Improving a Designed Minibinder Against a Phage Tail Assembly Protein

The target, a phage tail assembly protein (or possibly one domain of it) from an unclassified Methylobacterium: MSDAKPIVVPLSKPWTLPDGDVTMVLEMREPVAADFMALDHMPVTINLARKDFEPVFHPTAMSAFLGRLASQPPSFIGKLPPSDWVAAAWAVVPFFVPGSDPKPSAAPSSSD

The starting design, a minibinder of 64 residues: SSLTLEDLVEMMRRRIRRNARRIAREAAKERGLDPDDEEAIKEVKEELEKALDNNIARIKKVFN

Here is the predicted structure of the unmutated complex.
Amino acid sequence: MSDAKPIVVPLSKPWTLPDGDVTMVLEMREPVAADFMALDHMPVTINLARKDFEPVFHPTAMSAFLGRLASQPPSFIGKLPPSDWVAAAWAVVPFFVPGSDPKPSAAPSSSD
Amino acid sequence: SSLTLEDLVEMMRRRIRRNARRIAREAAKERGLDPDDEEAIKEVKEELEKALDNNIARIKKVFN
């Protein structure tokens, strides 16, 4: 429905936004189809050939995706402490799980 | 109310479990196993559950 529930990732340190505001959270909106259509690479894939199903993050694509949802440049996403970046990346993994839920047609799987 | 990292982890858990059979069949094909072999699929689903728990534990360590 009118979900609009933000995805809120607590940060380990204060983070200064480009406008100068300081926050202790990374706030992201739920993605829409256009956010997936903008991707050149999958931000995360799950290795089906391995017994541990190890997820593999594509850092550049993930940072771009997180930036779109947070309305921040990917370069600012890249300034997050590594643990905070990882937490944010994991917060959006559900949108890339193969299945019927989030949504629309497949995430792009373009190579190269 | 807002969605916390823990809420999102639980959402991921639910989605994986809802799709577990399909994911297991896809994994079986990737591994050269018979995706119609119910015992093989059961074992791959168990592997998926262990992997899910392990990765959730890793995330929680980073978050805390």

The binder lays two helices across the site. Its first helix runs past target Pro94, Phe95 and Val97 and reaches a loop bearing Leu48 and Phe53. Its second helix meets that same loop, then target Trp90 and a strand near the target's N-terminus. All structures and binding effects described here are inferred by computation, not observed in experiments. Each round applies substitutions to the reference, the best design so far, and substituted positions always belong to the binder.

Round 1. Leu3 to Ile, Ala27 to Lys and Arg31 to Lys are tried together. Leu3 rests on target Lys5, Ala27 sits against target Leu48 and Phe53, and Arg31 hydrogen-bonds to the target backbone at Leu48 and Arg50. Computed binding goes down, and no reliable pose emerges. Lysine may crowd the space around position 27 or fail to reproduce arginine's hydrogen bonds, but the effects cannot be separated.

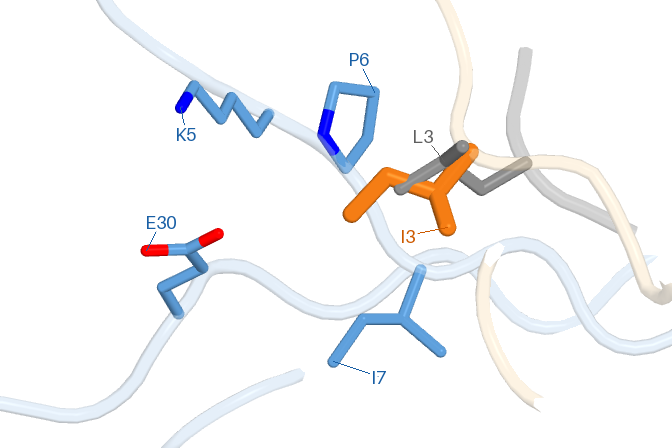
Leu3 to Ile near target Lys5, Pro6, Ile7 and Glu30, with the old side chain gray, the new one orange and target residues blue. The close-ups each come from a single predicted structure, whose polar contacts are dashed; the text counts only contacts that most of the models share.

Round 2. Ser2 to Pro alters a loop residue that only grazes target Pro6 and Val8. The substitution is predicted to be neutral and is not kept. Proline settles against Val8, but this peripheral contact apparently adds little.

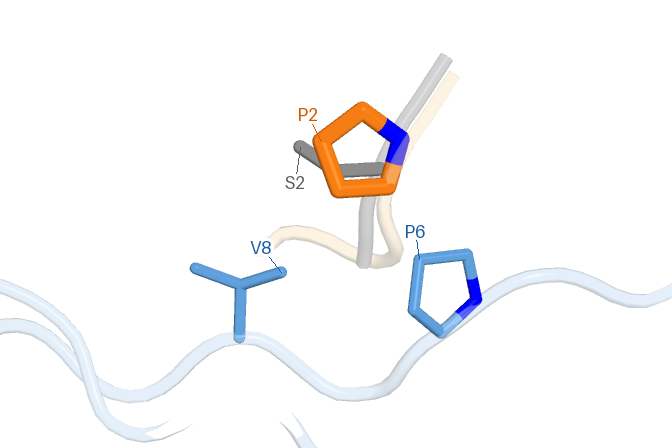
Ser2 to Pro beside target Pro6 and Val8.

Round 3. This round combines Ser1 to Glu, Met11 to Val and Phe63 to Asn. Ser1 brushes target Lys5, Met11 lies on target Pro94 and Phe95, and Phe63 leans on target Pro10. The set is predicted to be deleterious, leaving the binder's placement uncertain. One possible cause is the exchange of an aromatic ring for a small polar amide against a nonpolar surface.

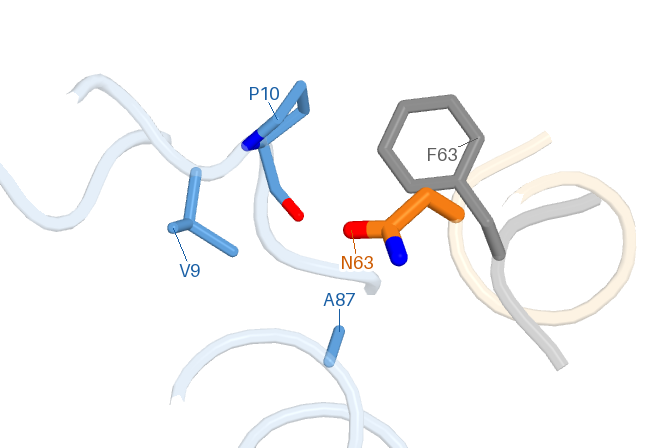
Phe63 to Asn with target Val9, Pro10 and Ala87.

Round 4. Next come Arg22 to Gln, Glu47 to Arg and Asn55 to Ala. Arg22 skims target Pro98 and Gly99, Glu47 lies against target Lys51, and Asn55 meets target Trp90. Computed binding falls, with no dependable pose. Arginine may be repelled by Lys51, and alanine offers Trp90 less surface, though neither is tested alone.

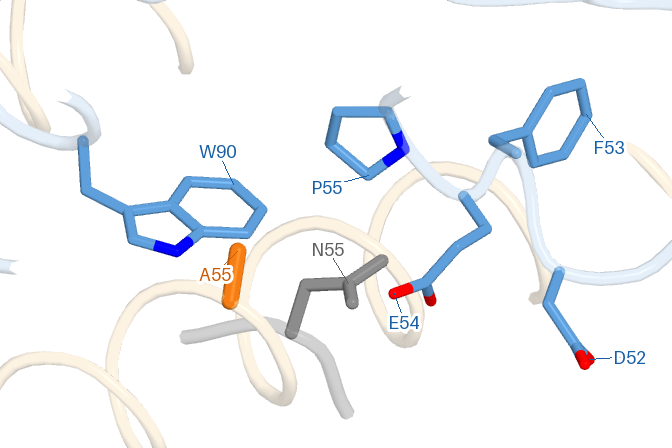
Asn55 to Ala among target Asp52, Phe53, Glu54, Pro55 and Trp90.

Round 5. Ser1 to Arg is joined by Leu8 to Phe and Glu30 to Asp. Ser1 is just within reach of target Lys5, Leu8 lightly touches target Ala91 and Pro94, and Glu30 rests on target Leu48. The prediction is deleterious, and the model cannot place the binder with confidence. Aspartate's shorter chain might bring its charge uncomfortably close to nonpolar Leu48, but the other substitutions could equally be responsible.

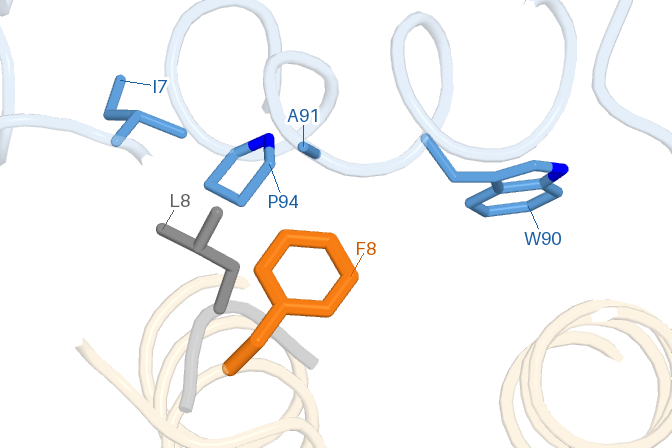
Leu8 to Phe, overlaid on the reference pose, near target Ile7, Trp90, Ala91 and Pro94.

Round 6. Val44 to Ile lengthens a second-helix side chain that hardly reaches target Phe53. Computed binding stays about level, so the reference stands. Isoleucine does make contact with the ring, a reminder that an added contact need not bring a predicted gain.

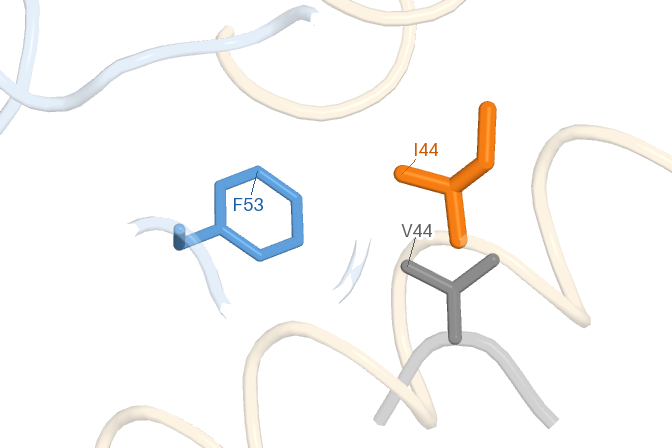
Val44 to Ile next to target Phe53.

Round 7. The substitutions are Leu5 to Met, Leu8 to Phe and Asn19 to Lys. Leu5 has no lasting target contact, Leu8 grazes target Ala91 and Pro94, and Asn19 brushes target Pro98, Gly99 and Ser100. Together they are predicted to be deleterious and yield no trustworthy pose. Phe8 is shared with round 5, which suggests that its ring is too bulky here without proving it.

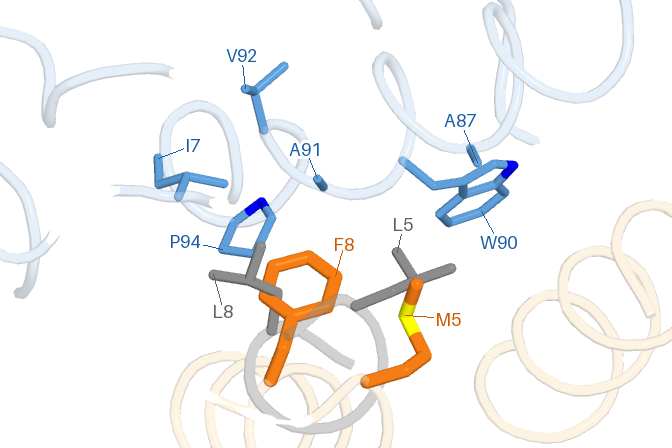
Leu8 to Phe and Leu5 to Met, overlaid on the reference pose, near target Ile7, Ala87, Trp90, Ala91 and Pro94.

Round 8. Leu48 to Ala trims a binder side chain that lies against target Phe53. Computed binding goes down, and the pose is no longer well defined. Because this substitution stands alone, it shows that the leucine matters, probably by fitting against the aromatic ring and perhaps by supporting the binder's own fold.

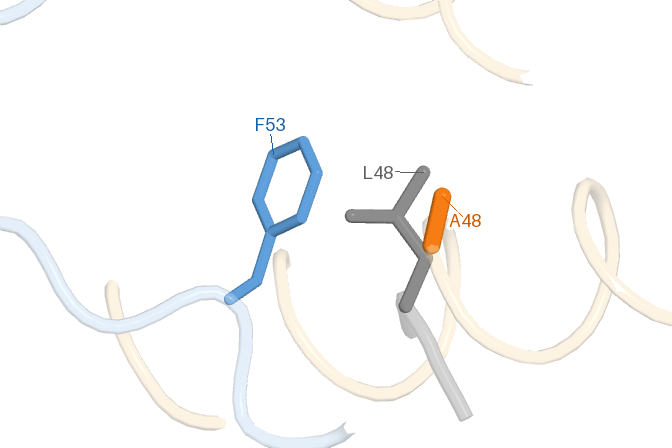
Binder Leu48 to Ala beside target Phe53.

Round 9. Arg15 to Met accompanies Arg22 to Gln and Phe63 to Leu. Arg15 hydrogen-bonds to the backbone of target Pro94, Arg22 skims target Pro98 and Gly99, and Phe63 contacts target Pro10. This combination is predicted to be deleterious, with no convincing bound arrangement. Methionine's side chain cannot donate that hydrogen bond, a plausible cost, although the other substitutions may contribute.

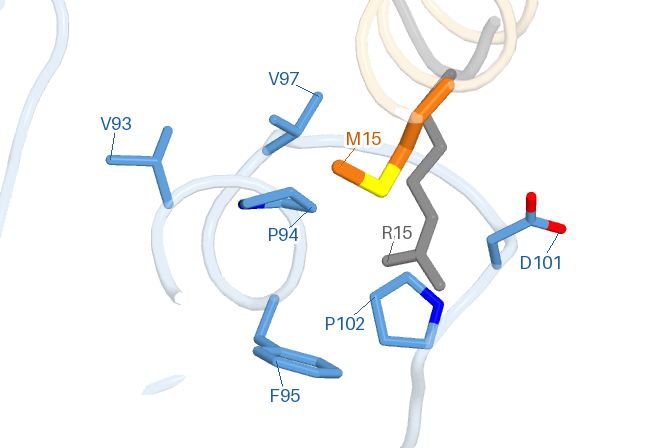
Arg15 to Met, overlaid on the reference pose, with target Pro94, Phe95, Val97 and Asp101.

Round 10. Asp7 to Glu, Ile16 to Val and Glu30 to Val enter together. Asp7 has no steady partner, Ile16 lies on target Val97, and Glu30 on target Leu48. Computed binding goes up, and all three pass into the new reference. Glu7 forms a salt bridge with target Lys5, Val16 retains the Val97 contact, and Val30 covers target Ala49 as well as Leu48. A longer acid reaching a lysine and a nonpolar residue covering a nonpolar patch both make chemical sense, but neither can be credited alone.

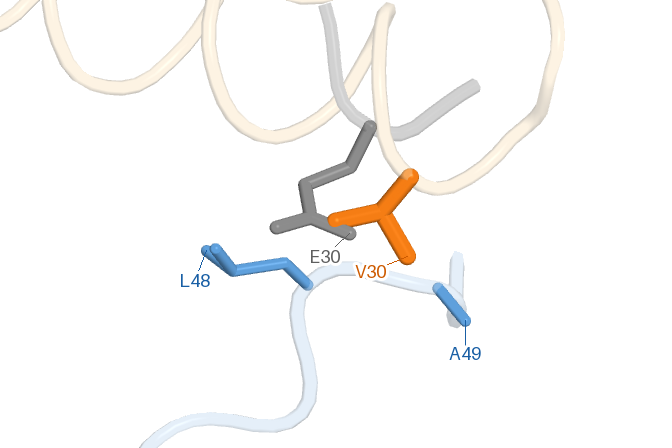
Glu30 to Val against target Leu48 and Ala49.

Round 11. Met11 to Leu is paired with Arg58 to Tyr. Met11 contacts target Pro94 and Phe95, while Arg58 forms a salt bridge with target Glu54 and lies against target Trp90. The pair is predicted to be deleterious. Leu11 holds no steady contact and Tyr58 merely grazes Trp90. Binder Phe63 gains target Ala87, but Ser2 and Leu3 lose contacts. Giving up arginine's charge and reach may be part of the cost.

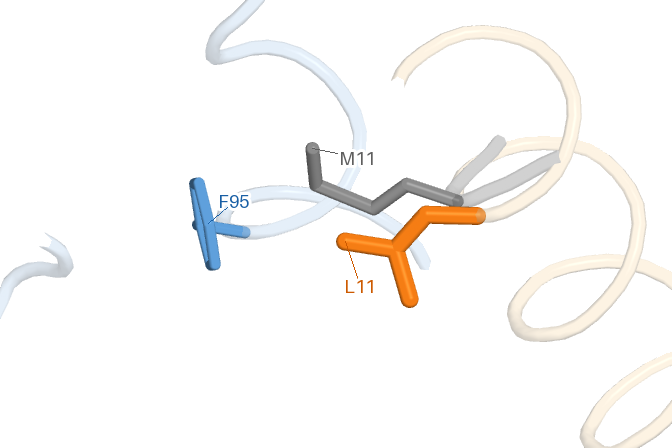
Met11 to Leu near target Phe95, with the reference binder overlaid on the new pose.

Round 12. Arg58 to Trp is tried by itself, replacing the partner of target Glu54 and Trp90. Computed binding drops. Tryptophan contacts target Val86 and Trp90, but the salt bridge disappears and the binder shifts, losing contacts at Ser2, Leu3 and Met11. Taken with round 11, this suggests that a flexible, charged chain suits the position better than a rigid ring.

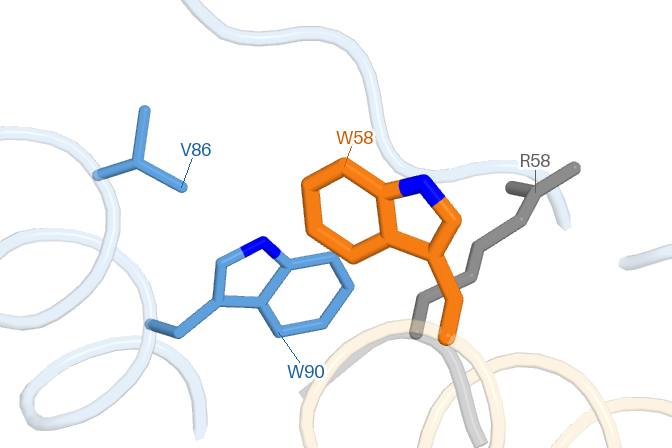
Arg58 to Trp with target Val86 and Trp90, the reference binder overlaid on the new pose.

Round 13. This round tests Leu3 to Glu with Met12 to Trp. Leu3 touches target Lys5, Ile7 and Glu30 and makes a backbone hydrogen bond with target Pro6, while Met12 rests on target Pro94 and Val97. The predicted effect is deleterious. Glu3 disengages, Trp12 lies on target Val93 and Pro94, and the binder moves, trading some contacts for others. An acid near target Glu30 may be unwelcome, or the large indole may displace the helix.

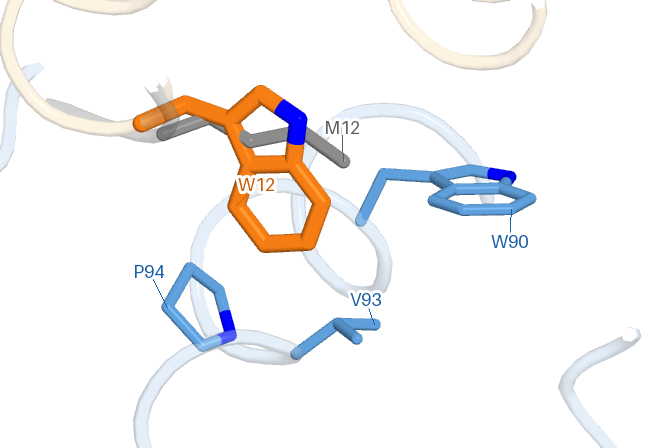
Met12 to Trp near target Trp90, Val93 and Pro94, with the reference binder overlaid on the new pose.

Round 14. Leu48 to Phe enlarges the binder residue facing target Phe53. Computed binding goes down. The new ring still meets Phe53, but the binder adopts a different pose. Since alanine also fares worse, the position seems to need a side chain of about leucine's size and shape.

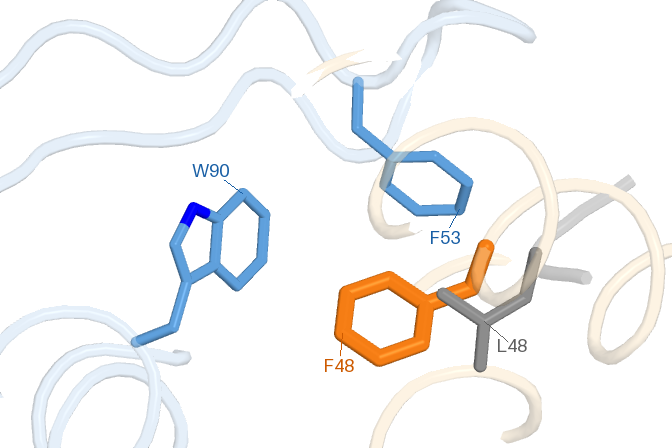
Binder Leu48 to Phe with target Phe53 and Trp90, the reference binder overlaid on the new pose.

Round 15. Asn55 to Met changes a residue that sits against target Pro55 and Trp90. The substitution is predicted to be strongly beneficial and joins the reference. Methionine keeps those contacts and extends to target Ile46. Elsewhere, binder Asn19 gains target Pro98 and Arg22 bonds to the backbone of target Ser100, while Arg15 loses its contact with target Val97. A long, flexible, nonpolar chain probably fills this hydrophobic recess better than a polar amide, and the short alanine of round 4 could not have reached as far.

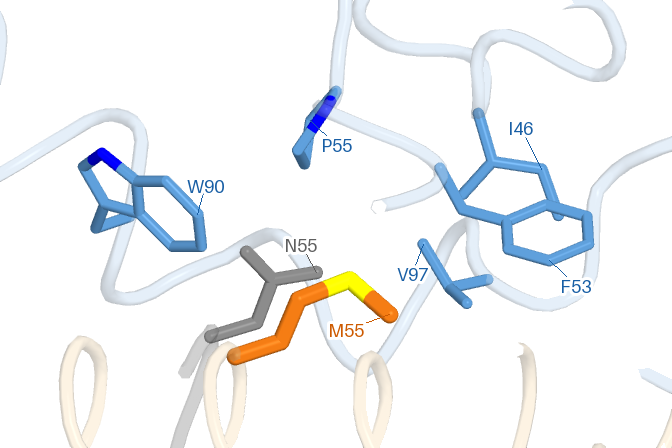
Asn55 to Met among target Ile46, Phe53, Pro55, Trp90 and Val97.

Round 16. Ser2 to Asn comes with Met11 to Arg. In the current reference, Ser2 only brushes target Lys5, and Met11 only grazes target Pro94 and Phe95. Computed binding rises, and both substitutions are kept. Neither new residue holds a steady target contact. Binder Arg15 gains a hydrogen bond to the backbone of target Val97, while the contacts recently acquired by Asn19 and Arg22 disappear. These rearrangements do not clearly explain the gain.

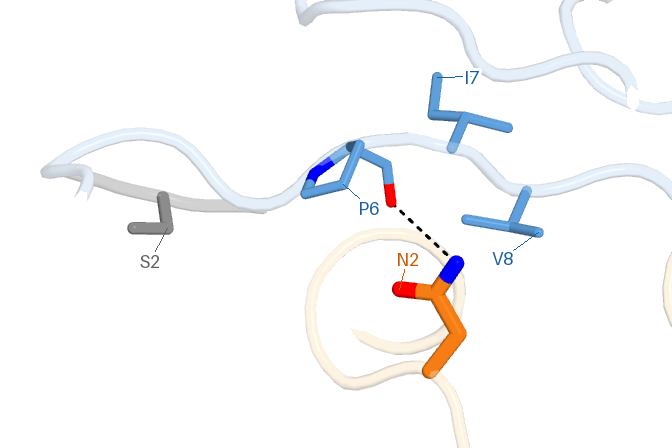
Ser2 to Asn near target Pro6, Ile7 and Val8, with the reference binder overlaid on the new pose.

The best design carries Ser2 to Asn, Asp7 to Glu, Met11 to Arg, Ile16 to Val, Glu30 to Val and Asn55 to Met. Its interface is modelled with confidence, and its predicted binding is far better than that of the starting design.

Its sequence: SNLTLEELVERMRRRVRRNARRIAREAAKVRGLDPDDEEAIKEVKEELEKALDNMIARIKKVFN

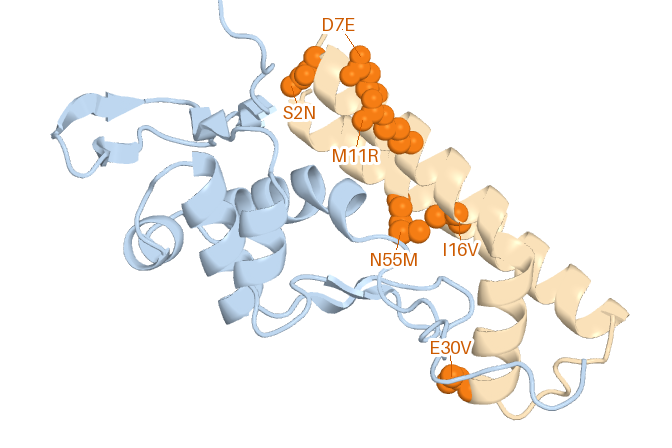
The final complex, with the target pale blue, the binder pale orange and side chains that differ from the start as orange spheres.

The predictions favor a largely nonpolar interface with well-fitted side chains. The clearest preference is for methionine at binder position 55, against target Ile46, Pro55 and Trp90. At the target loop, binder position 48 favors leucine against Phe53. The best design surrounds that loop with small residues, Ala27, Val30 and Ala51, and keeps Glu47 beside target Lys51. It also covers target Val93 to Pro98 with binder Leu8, Met12, Val16, Ile23 and Ile59, and the N-terminal strand with Val62 and Phe63, though these positions are not tested singly.

Arginines supply the main polar anchors: binder Arg15 bonds to the target backbone at Pro94 and Val97, and Arg31 at Leu48 and Arg50. Arg58 is also preferred beside target Trp90, even though its salt bridge is absent from the final model. The predictions argue against shrinking binder Leu48 or placing aromatic rings at positions 48 and 58, and more tentatively against such rings at 8 and 12. Extra contacts at the rim, as from Pro2 or Ile44, bring no appreciable computed gain.